Designing a minibinder against MGME1

A phenylalanine on a helix, with a leucine beside it and a lysine one turn on, is the most distinctive residue of this site on human mitochondrial genome maintenance exonuclease 1 (MGME1, UniProt Q9BQP7). The binder has 100 residues, arranged in four strands and two helices. Every structure and every verdict on binding here comes from computation, not experiment.

Target sequence: VPQNWFPIFNPERSDKPNASDPSVPLKIPLQRNVIPSVTRVLQQTMTKQQVFLLERWKQRMILELGEDGFKEYTSNVFLQGKRFHEALESILSPQETLKERDENLLKSGYIESVQHILKDVSGVRALESAVQHETLNYIGLLDCVAEYQGKLCVIDWKTSEKPKPFIQSTFDNPLQVVAYMGAMNHDTNYSFQVQCGLIVVAYKDGSPAHPHFMDAELCSQYWTKWLLRLEEYTEKKKNQ

Starting design: SKTEVEVYIWFEGDSPEELLKAILRLVEKAEELAKKLGATVEVYYLVETYGDRTEVFIFIEVKGVPEEVRKELAKRLAEEAKKLAEELGLKVEIEVETKS

The two are predicted to dock like this:
């Protein structure tokens, strides 16, 4: 049980955004400061099993590609992920600002992979938007807040070269979602709250993406695990 | 201390059948040793495929017994994994971690 427990939901906030809000999604700018990001907390508190699997994977890739080949591969994977998120932000923007001159963003297998998910997404309220939990002192940059099949969700888009059909195979992704959710629900830049999450795993070959829906109860369970990771991070930094 | 001894076993080969045999026999051995020594074991595995080669990572957590018994159980599991790899024509790497 975390010593500094804090609720993920805010009962004083509406579950529904103001119907009179403009259709333009929120995009709160990320401010640099000394408090940690969600991804840094998770990276710095990886379990020994996660570290071992990552190191084994790195060793295997270096054996196949050489050190320079491995660096090129990882750079390309990072670029593909960045382009995927850029394409999704453009597609989901109500201005439909994706221009024909950036056709390479649209010609991704990852974009094809998520098409069946996107037709169930509506009511986009935030895109690539900063969140801050001022009490727990962490920040993040969430990908999307929108309705998925009628439920308002924090949506996190992931690319993967390997199938991840079960939420358990997504490791820390649920923690990332609930950390963003908890921060947003208590961030004064937002006037509403979100109680559901969605992890969408997209595939390079265009195979149908796997959605992993998280209802409020499941989000609460992962929230407790997130708080433990944040507490572990804080204790680790006190000893540095 | 009730801390754990963790056994990490990595098998590699190009025969899925032999890799499955290695997993099943190692799990069976772990359960057998757990019963004999009064321990609880939890076994997890992850399978990764790279082209025509397959790697199996097995993580075994030993609980419920004194540290010296956990170390002995981990040693015997490491020995069994080495025997299985030799018998089945697989590559194997093993790490044992103890927390104090």
């Amino acid at each position: 049980v975390p010593q500094n427990w804090f609720p993920i939901f805010n009962p004083e906030r509406s579950d529904k955004p103001n119907a009179s809000d403009p259709s333009v999604p929120l995009k709160i700018p990320l401010q640099r400061n000394v408090i940690p990001s969600v991804t840094r907390v998770l990276q710095q508190t990886m379990t020994k099993q996660q570290v071992f699997l990552l190191e084994r994977w790195k060793q295997r890739m270096i054996l196949e590609l050489g050190e320079d080949g491995f660096k090129e591969y990882t750079s390309n994977v990072f670029l593909q992920g960045k382009r995927f998120h850029e394409a999704l932000e453009s597609i989901l923007s109500p201005q439909e600002t994706l221009k024909e001159r950036d056709e390479n963003l649209l010609k991704s297998g990852y974009i094809e992979s998520v098409q069946h998910i996107l037709k169930d997404v509506s009511g986009v309220r935030a895109l690539e938007s900063a969140v801050q939990h001022e009490t727990l002192n962490y920040i993040g940059l969430l990908d999307c807040v929108a309705e998925y099949q009628g439920k308002l969700c924090v949506i996190d888009w992931k690319t993967s070269e390997k199938p991840k059909p079960f939420i358990q195979s997504t490791f820390d992704n649920p923690l990332q979602v609930v950390a963003y959710m908890g921060a947003m629900n208590h961030d004064t830049n937002y006037s509403f709250q979100v109680q559901c999450g969605l992890i969408v795993v997209a595939y390079k070959d265009g195979s149908p993406a796997h959605p992993h829906f998280m209802d409020a109860e499941l989000c609460s369970q992962y929230w407790t695990k997130w708080l433990l990771r944040l507490e572990e991070y804080t204790e680790k930094k006190k000893n540095q | 201390s009730k801390t754990e001894v963790e056994v990490y076993i990595w098998f590699e080969g190009d025969s899925p059948e032999e890799l499955l045999k290695a997993i099943l026999r190692l799990v069976e051995k772990a359960e057998e040793l757990a019963k004999k020594l009064g321990a609880t074991v939890e076994v997890y595995y992850l399978v990764e495929t790279y082209g025509d080669r397959t790697e199996v990572f097995i993580f075994i957590e030993v609980k419920g017994v004194p540290e010296e018994v956990r170390k002995e159980l981990a040693k015997r599991l490491a020995e069994e994994a080495k025997k299985l790899a030799e018998e089945l024509g697989l590559k194997v790497e093993i790490e044992v971690e103890t927390k104090s």

The starting design has no reliable placement on the target. Each mutant is made from the best design so far and compared with it.

1. The mutant with glycine 51 to asparagine and glutamate 72 to lysine is predicted to bind about as poorly as the starting design. The swaps sit in a binder loop and the second helix. With no trustworthy placement there are no contacts to interpret, and neither swap is kept.

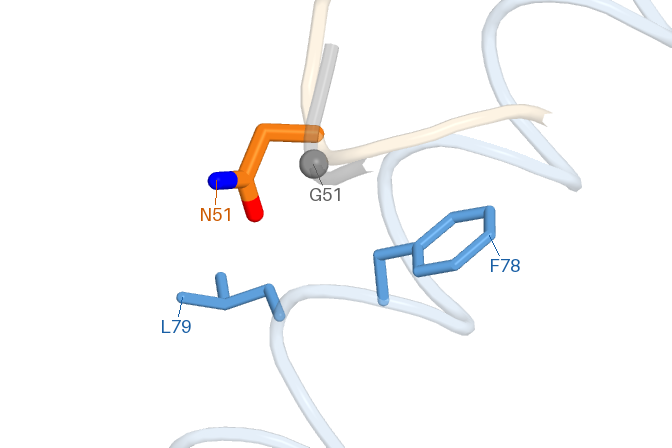
Glycine 51 to asparagine near target Phe78 and Leu79, with the old binder laid onto the new pose, the old side chain gray, the new one orange and target residues blue. Throughout, dashed lines are the polar contacts of just the one model drawn; the text counts only contacts that most of the models share.

2. Tyrosine 44 to valine, tyrosine 45 to tryptophan, glycine 51 to asparagine, arginine 53 to glutamate and glutamate 97 to tyrosine in the binder: computed to be on par with the start. Reworking three strands and a loop still leaves the binder without a definite site.

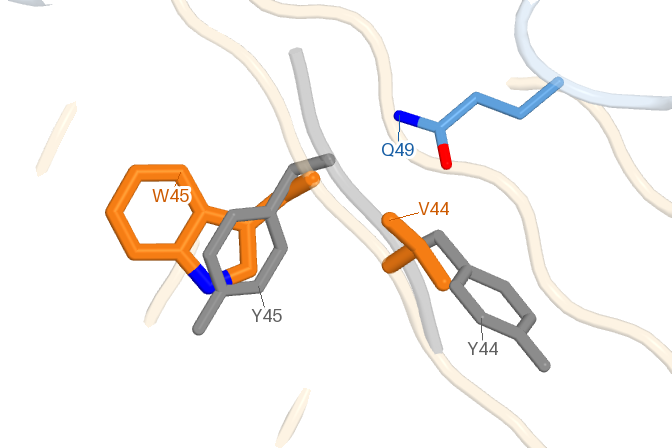
Tyrosine 44 to valine and tyrosine 45 to tryptophan near target Gln49, with the old binder overlaid on the new pose.

3. Computationally, the binder carrying only glycine 51 to asparagine binds as poorly as the start. Asparagine gives the loop an amide capable of hydrogen bonding, but that alone does not settle the binder on the target.

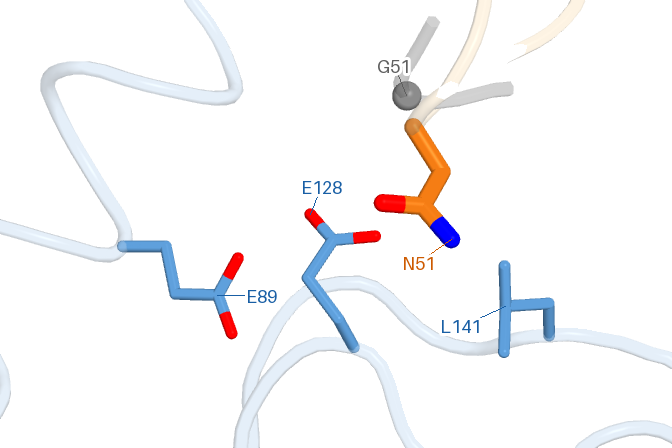
Glycine 51 to asparagine near target Glu89, Glu128 and Leu141, with the old binder overlaid.

4. Following leucine 20 to phenylalanine, valine 47 to isoleucine and glutamate 97 to tyrosine, the binder is expected to bind just as weakly. Larger side chains on its first helix and its second and fourth strands leave its placement uncertain.

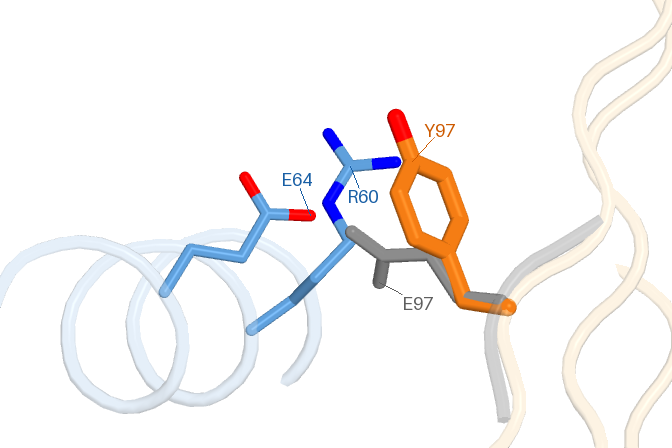
Glutamate 97 to tyrosine near target Arg60 and Glu64, with the old binder overlaid.

5. Judged against the start, the mutant with tyrosine 44 to isoleucine and glycine 51 to asparagine has a modelled hold that is neither firmer nor looser. No dependable interface emerges, so the starting design stays.

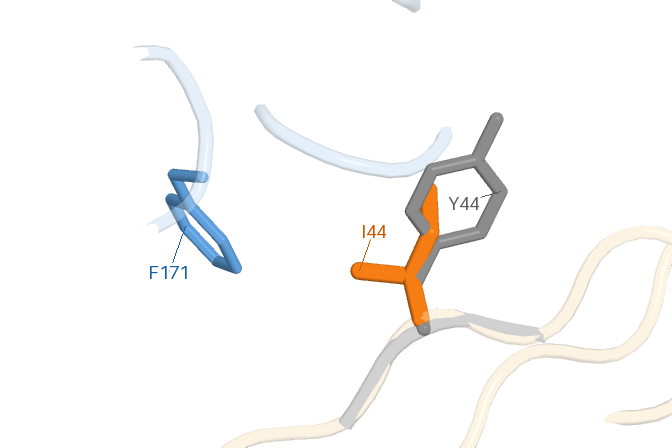
Tyrosine 44 to isoleucine near target Phe171, with the old binder overlaid.

6. Here's my read on glutamate 42 to lysine, tyrosine 45 to tryptophan, valine 47 to isoleucine and glycine 51 to asparagine: a large gain in predicted affinity. The binder now has a defined position. On its second strand, Trp45 lies against target Lys58 and Phe70, and Ile47 meets target Phe78, the phenylalanine I began with. In the loop, Asn51 touches target His85 and Glu128 and hydrogen-bonds to Glu89, while binder Lys42 has no consistent partner. Covering the target's aromatic rings plausibly helps, but no single swap earns the credit, since all except Lys42 have appeared in other mutants without benefit. All four are carried forward.

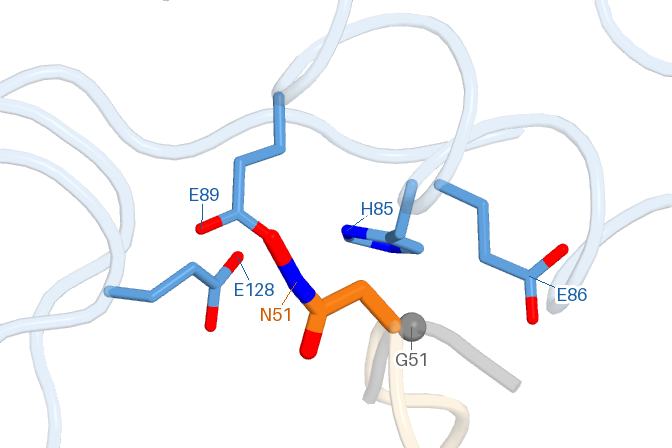
Glycine 51 to asparagine near target His85, Glu86, Glu89 and Glu128, with the old binder overlaid.

7. The mutant with phenylalanine 59 to tyrosine, glutamate 72 to lysine and glutamate 97 to tyrosine may well bind as tightly as the best design so far, by prediction. On the binder's fourth strand, Glu97 makes a salt bridge with target Lys236 and a hydrogen bond to Gln240. Tyr97 instead rests against both and hydrogen-bonds to target Gln44 and Lys237. On the third strand, Tyr59 keeps target Val51 but loses Met46 and Leu54, and binder Lys72 stays out of the interface. Gains and losses may cancel, and nothing is kept.

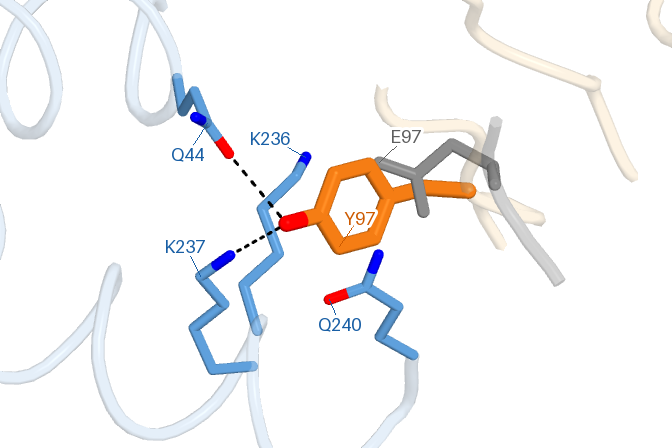
Glutamate 97 to tyrosine with target Gln44, Lys236, Lys237 and Gln240.

8. Leucine 46 to tryptophan, phenylalanine 59 to tyrosine and glutamate 97 to tyrosine: probably a poorer binder in the model, and not kept. Leu46, on the binder's second strand, nestles against target Met46 and Leu54, whereas Trp46 contacts target Ser169. The indole may be too large for that hydrophobic patch, though the accompanying tyrosines prevent firm blame.

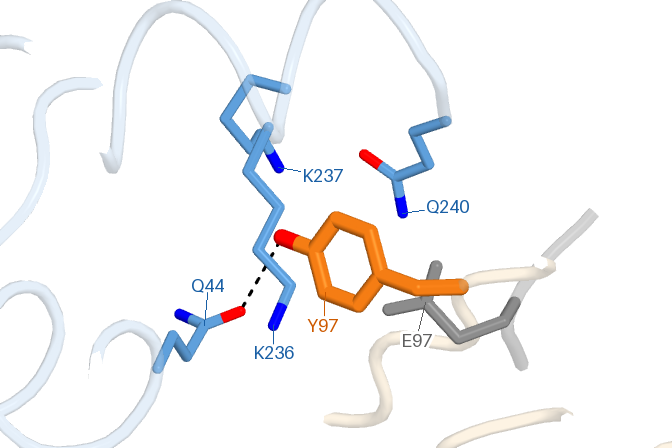
Glutamate 97 to tyrosine beside target Gln44, Lys236, Lys237 and Gln240.

9. Computationally, the binder carrying only glutamate 97 to tyrosine probably binds less well than the best design so far. Tyr97 again trades the salt bridge for hydrogen bonds to target Gln44 and Lys237, while binder Glu6 pairs with target Lys236. The cost may lie elsewhere, as binder Tyr44, Leu46 and Phe59 lose touch with target Val51, Leu54 and Met46, respectively. This mutant is set aside.

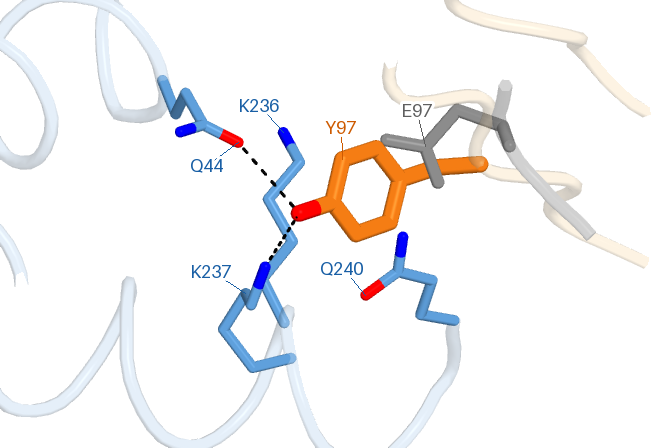
Glutamate 97 to tyrosine among target Gln44, Lys236, Lys237 and Gln240.

10. Following tyrosine 44 to isoleucine and glutamate 97 to tyrosine, the binder is expected to bind more tightly. On the second strand, Tyr44 touches target Val51 and Glu55, whereas Ile44 touches Leu54 and Glu55. Binder Tyr97 hydrogen-bonds to target Gln44, and binder Phe57 picks up target Met46. Only Ile44 separates this mutant from the previous one, so it makes the difference in this background, perhaps because a compact, strand-favoring side chain fits well against the target's leucine. Both swaps are kept.

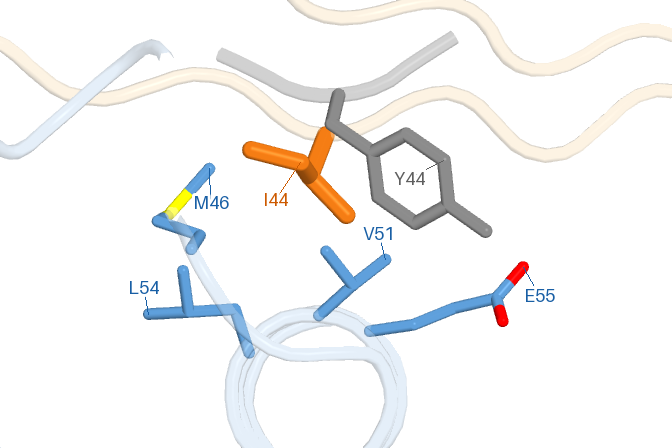
Tyrosine 44 to isoleucine with target Met46, Val51, Leu54 and Glu55.

11. Judged against the best design so far, the leucine 20 to phenylalanine mutant has much the same predicted hold. Leu20, on the binder's first helix, contacts target Thr74 and Phe78. The ring keeps Thr74 but exchanges Phe78 for target Lys71, which looks like an even trade. Leucine stays.

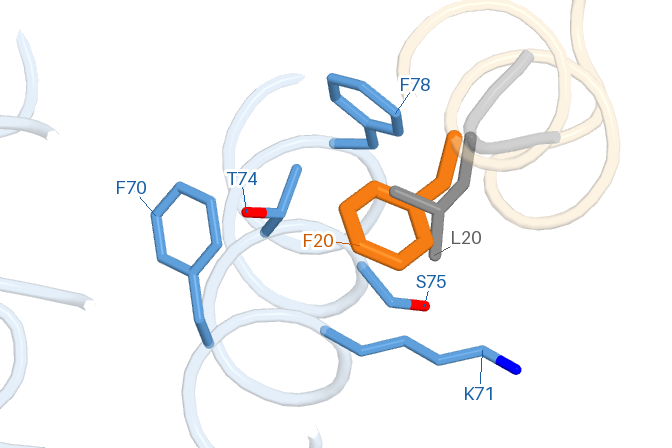
Leucine 20 to phenylalanine with target Phe70, Lys71, Thr74, Ser75 and Phe78.

12. My read on leucine 46 to phenylalanine: a loss in predicted affinity. Binder Phe46 retains target Leu54 and adds Met46, but binder Ile23, Ile47 and Tyr50 part from target Phe78, Val77 and Leu141, respectively. I infer that the bulkier ring shifts the binder at the expense of packing farther away. The swap is dropped.

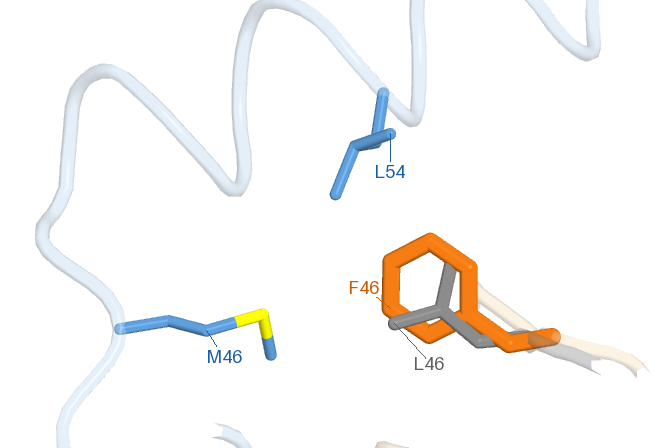
Leucine 46 to phenylalanine with target Met46 and Leu54.

13. Taken together, phenylalanine 59 to tyrosine and valine 69 to glutamate are predicted to tighten binding slightly. Either ring at binder position 59 leans on target Val51, and position 69, on the second helix, has no lasting contact before or after. Binder Tyr50 even loses target Leu141, so the contacts do not explain the gain. Both swaps are carried forward.

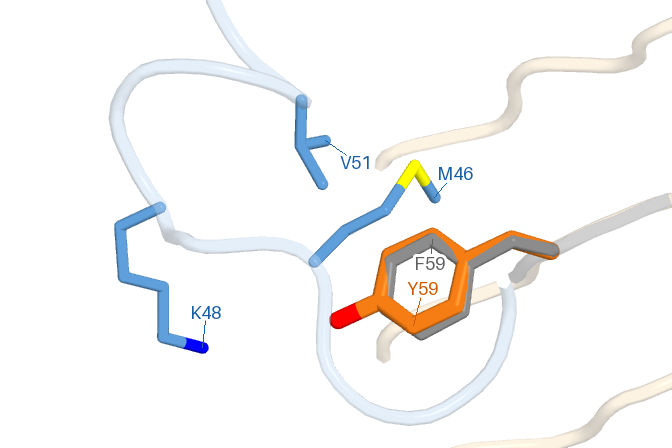
Phenylalanine 59 to tyrosine with target Met46, Lys48 and Val51.

14. Tryptophan 45 to glutamate in the binder: computed to be a far poorer binder than the best design so far. The indole spans target Lys58 and Phe70, whereas glutamate forms a salt bridge with the lysine and abandons the phenylalanine. Binder Trp10 and Leu46 also lose target Gln44 and Leu54, respectively. A charge pair apparently cannot replace broad nonpolar packing here, and tryptophan stays.

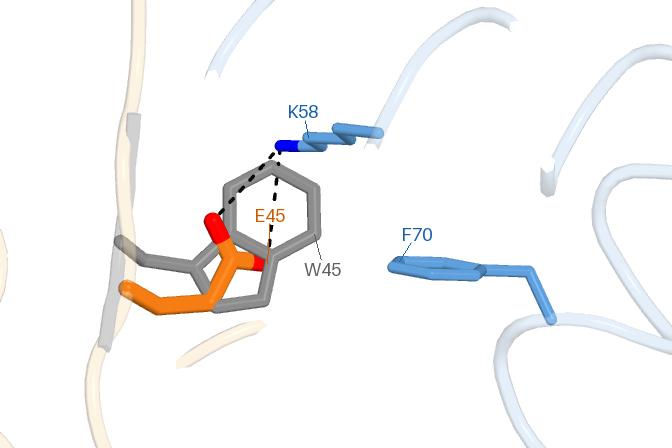
Tryptophan 45 to glutamate with target Lys58 and Phe70.

15. Computationally, the binder carrying aspartate 52 to glycine and arginine 53 to glutamate binds comparably to the best design so far. Binder loop position 52 only grazes target Lys82 either way. On the third strand, Arg53 brushes target Leu30, while Glu53 forms a salt bridge with target Arg32. Lost packing against target Val77, Phe78 and Gly81 may offset that attraction, and the mutant is not kept.

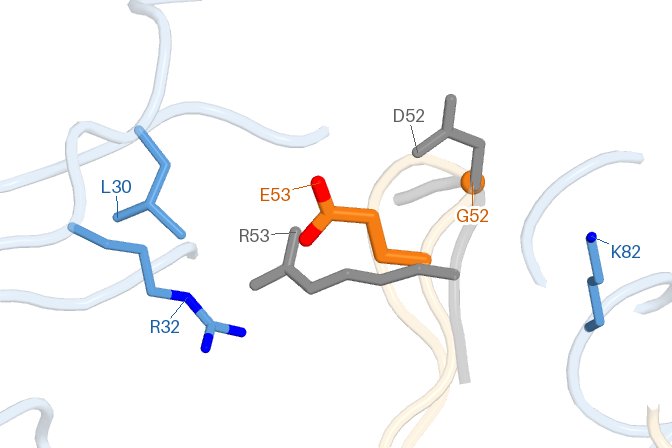
Arginine 53 to glutamate and aspartate 52 to glycine with target Leu30, Arg32 and Lys82.

16. Following leucine 46 to phenylalanine, threonine 49 to valine and aspartate 52 to glycine, the binder is expected to bind less tightly. Its Phe46 reaches target Met46 and Gln168 as well as Leu54, but its Trp45 slips off target Lys58. On the second strand, Val49 keeps target Lys82 and loses Gly81, while binder Gly52 makes no stable contact. Bulk at position 46 is my suspect, given mutant 12, although the other swaps may contribute. None is adopted.

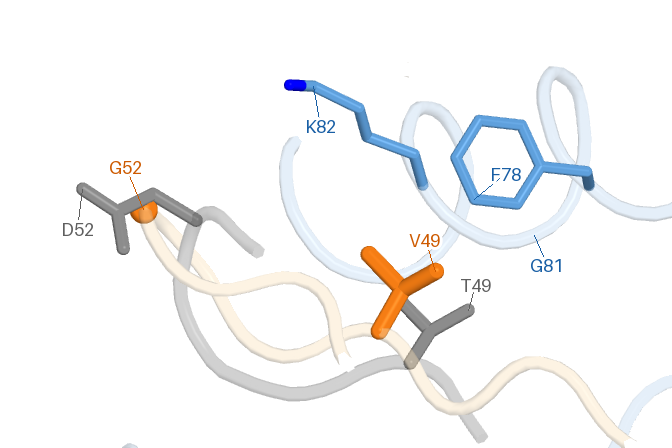
Threonine 49 to valine and aspartate 52 to glycine with target Phe78, Gly81 and Lys82.

17. Judged against the best design so far, the mutant with leucine 24 to glutamate, glutamate 48 to methionine and aspartate 52 to glycine has a slightly firmer modelled hold. On the binder's first helix, Glu24 turns simple packing against target Lys71 into a salt bridge. On the second strand, Met48 meets target Gln43 where glutamate met Thr39, and binder Gly52 only skims target Lys82, His85 and Glu128. The charge match and the flexible methionine could each help, but neither is tested alone. All three swaps are kept.

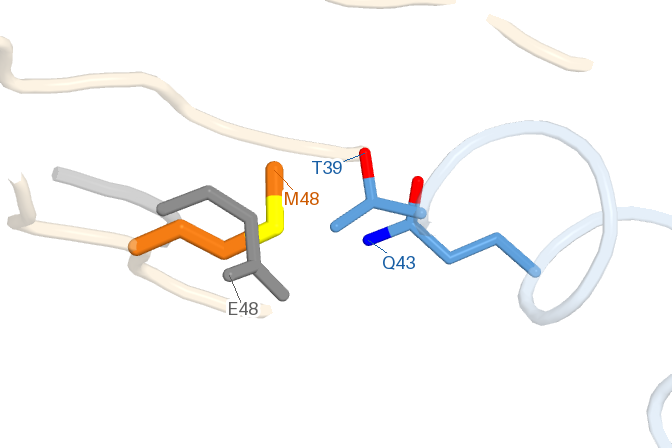
Glutamate 48 to methionine with target Thr39 and Gln43.

The best design overall is mutant 17, which has a confidently modelled interface and is predicted to bind far better than the start. It carries Lys42, Trp45, Ile47 and Asn51 from mutant 6, Ile44 and Tyr97 from mutant 10, Tyr59 and Glu69 from mutant 13, and its own Glu24, Met48 and Gly52.

Final design: SKTEVEVYIWFEGDSPEELLKAIERLVEKAEELAKKLGATVKVIWLIMTYNGRTEVFIYIEVKGVPEEERKELAKRLAEEAKKLAEELGLKVEIEVYTKS

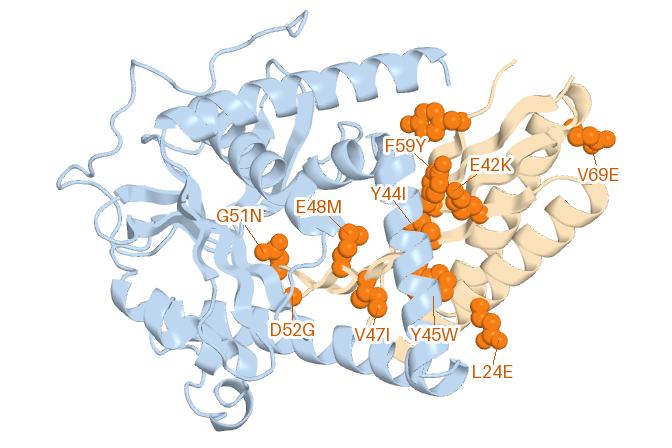
The whole final complex, with the target pale blue, the binder pale orange and side chains that differ from the start as orange spheres.

For this target, the predictions favor a hydrophobic second strand laid against the target's helices. The clearest preference is for a broad aromatic at binder position 45, where tryptophan covers target Lys58 and Phe70. Its neighbors are best kept aliphatic and moderate in size, with binder Ile44 and Leu46 against target Leu54, and binder Ile47 against target Thr74 and Phe78. Binder Pro16, Leu19 and Thr54 also gather around that phenylalanine.

Around this core, the favored design offers matching polar groups, though most are not tested individually. Binder Glu6, Glu12 and Glu24 pair with target Lys236, Arg32 and Lys71, respectively, and binder Glu55 and Glu93 share target Arg40. Binder Lys42 ends up paired with target Glu55, while binder Asn51 and Tyr97 hydrogen-bond to target Asp143 and Gln44, respectively.

The predictions argue against glutamate at binder position 45 and bulky rings at position 46, and they show no reward for a new salt bridge that comes with lost core packing. They also favor judging swaps in context, since neither Asn51 nor Tyr97 helps the binder alone, yet both belong to combinations that improve predicted binding.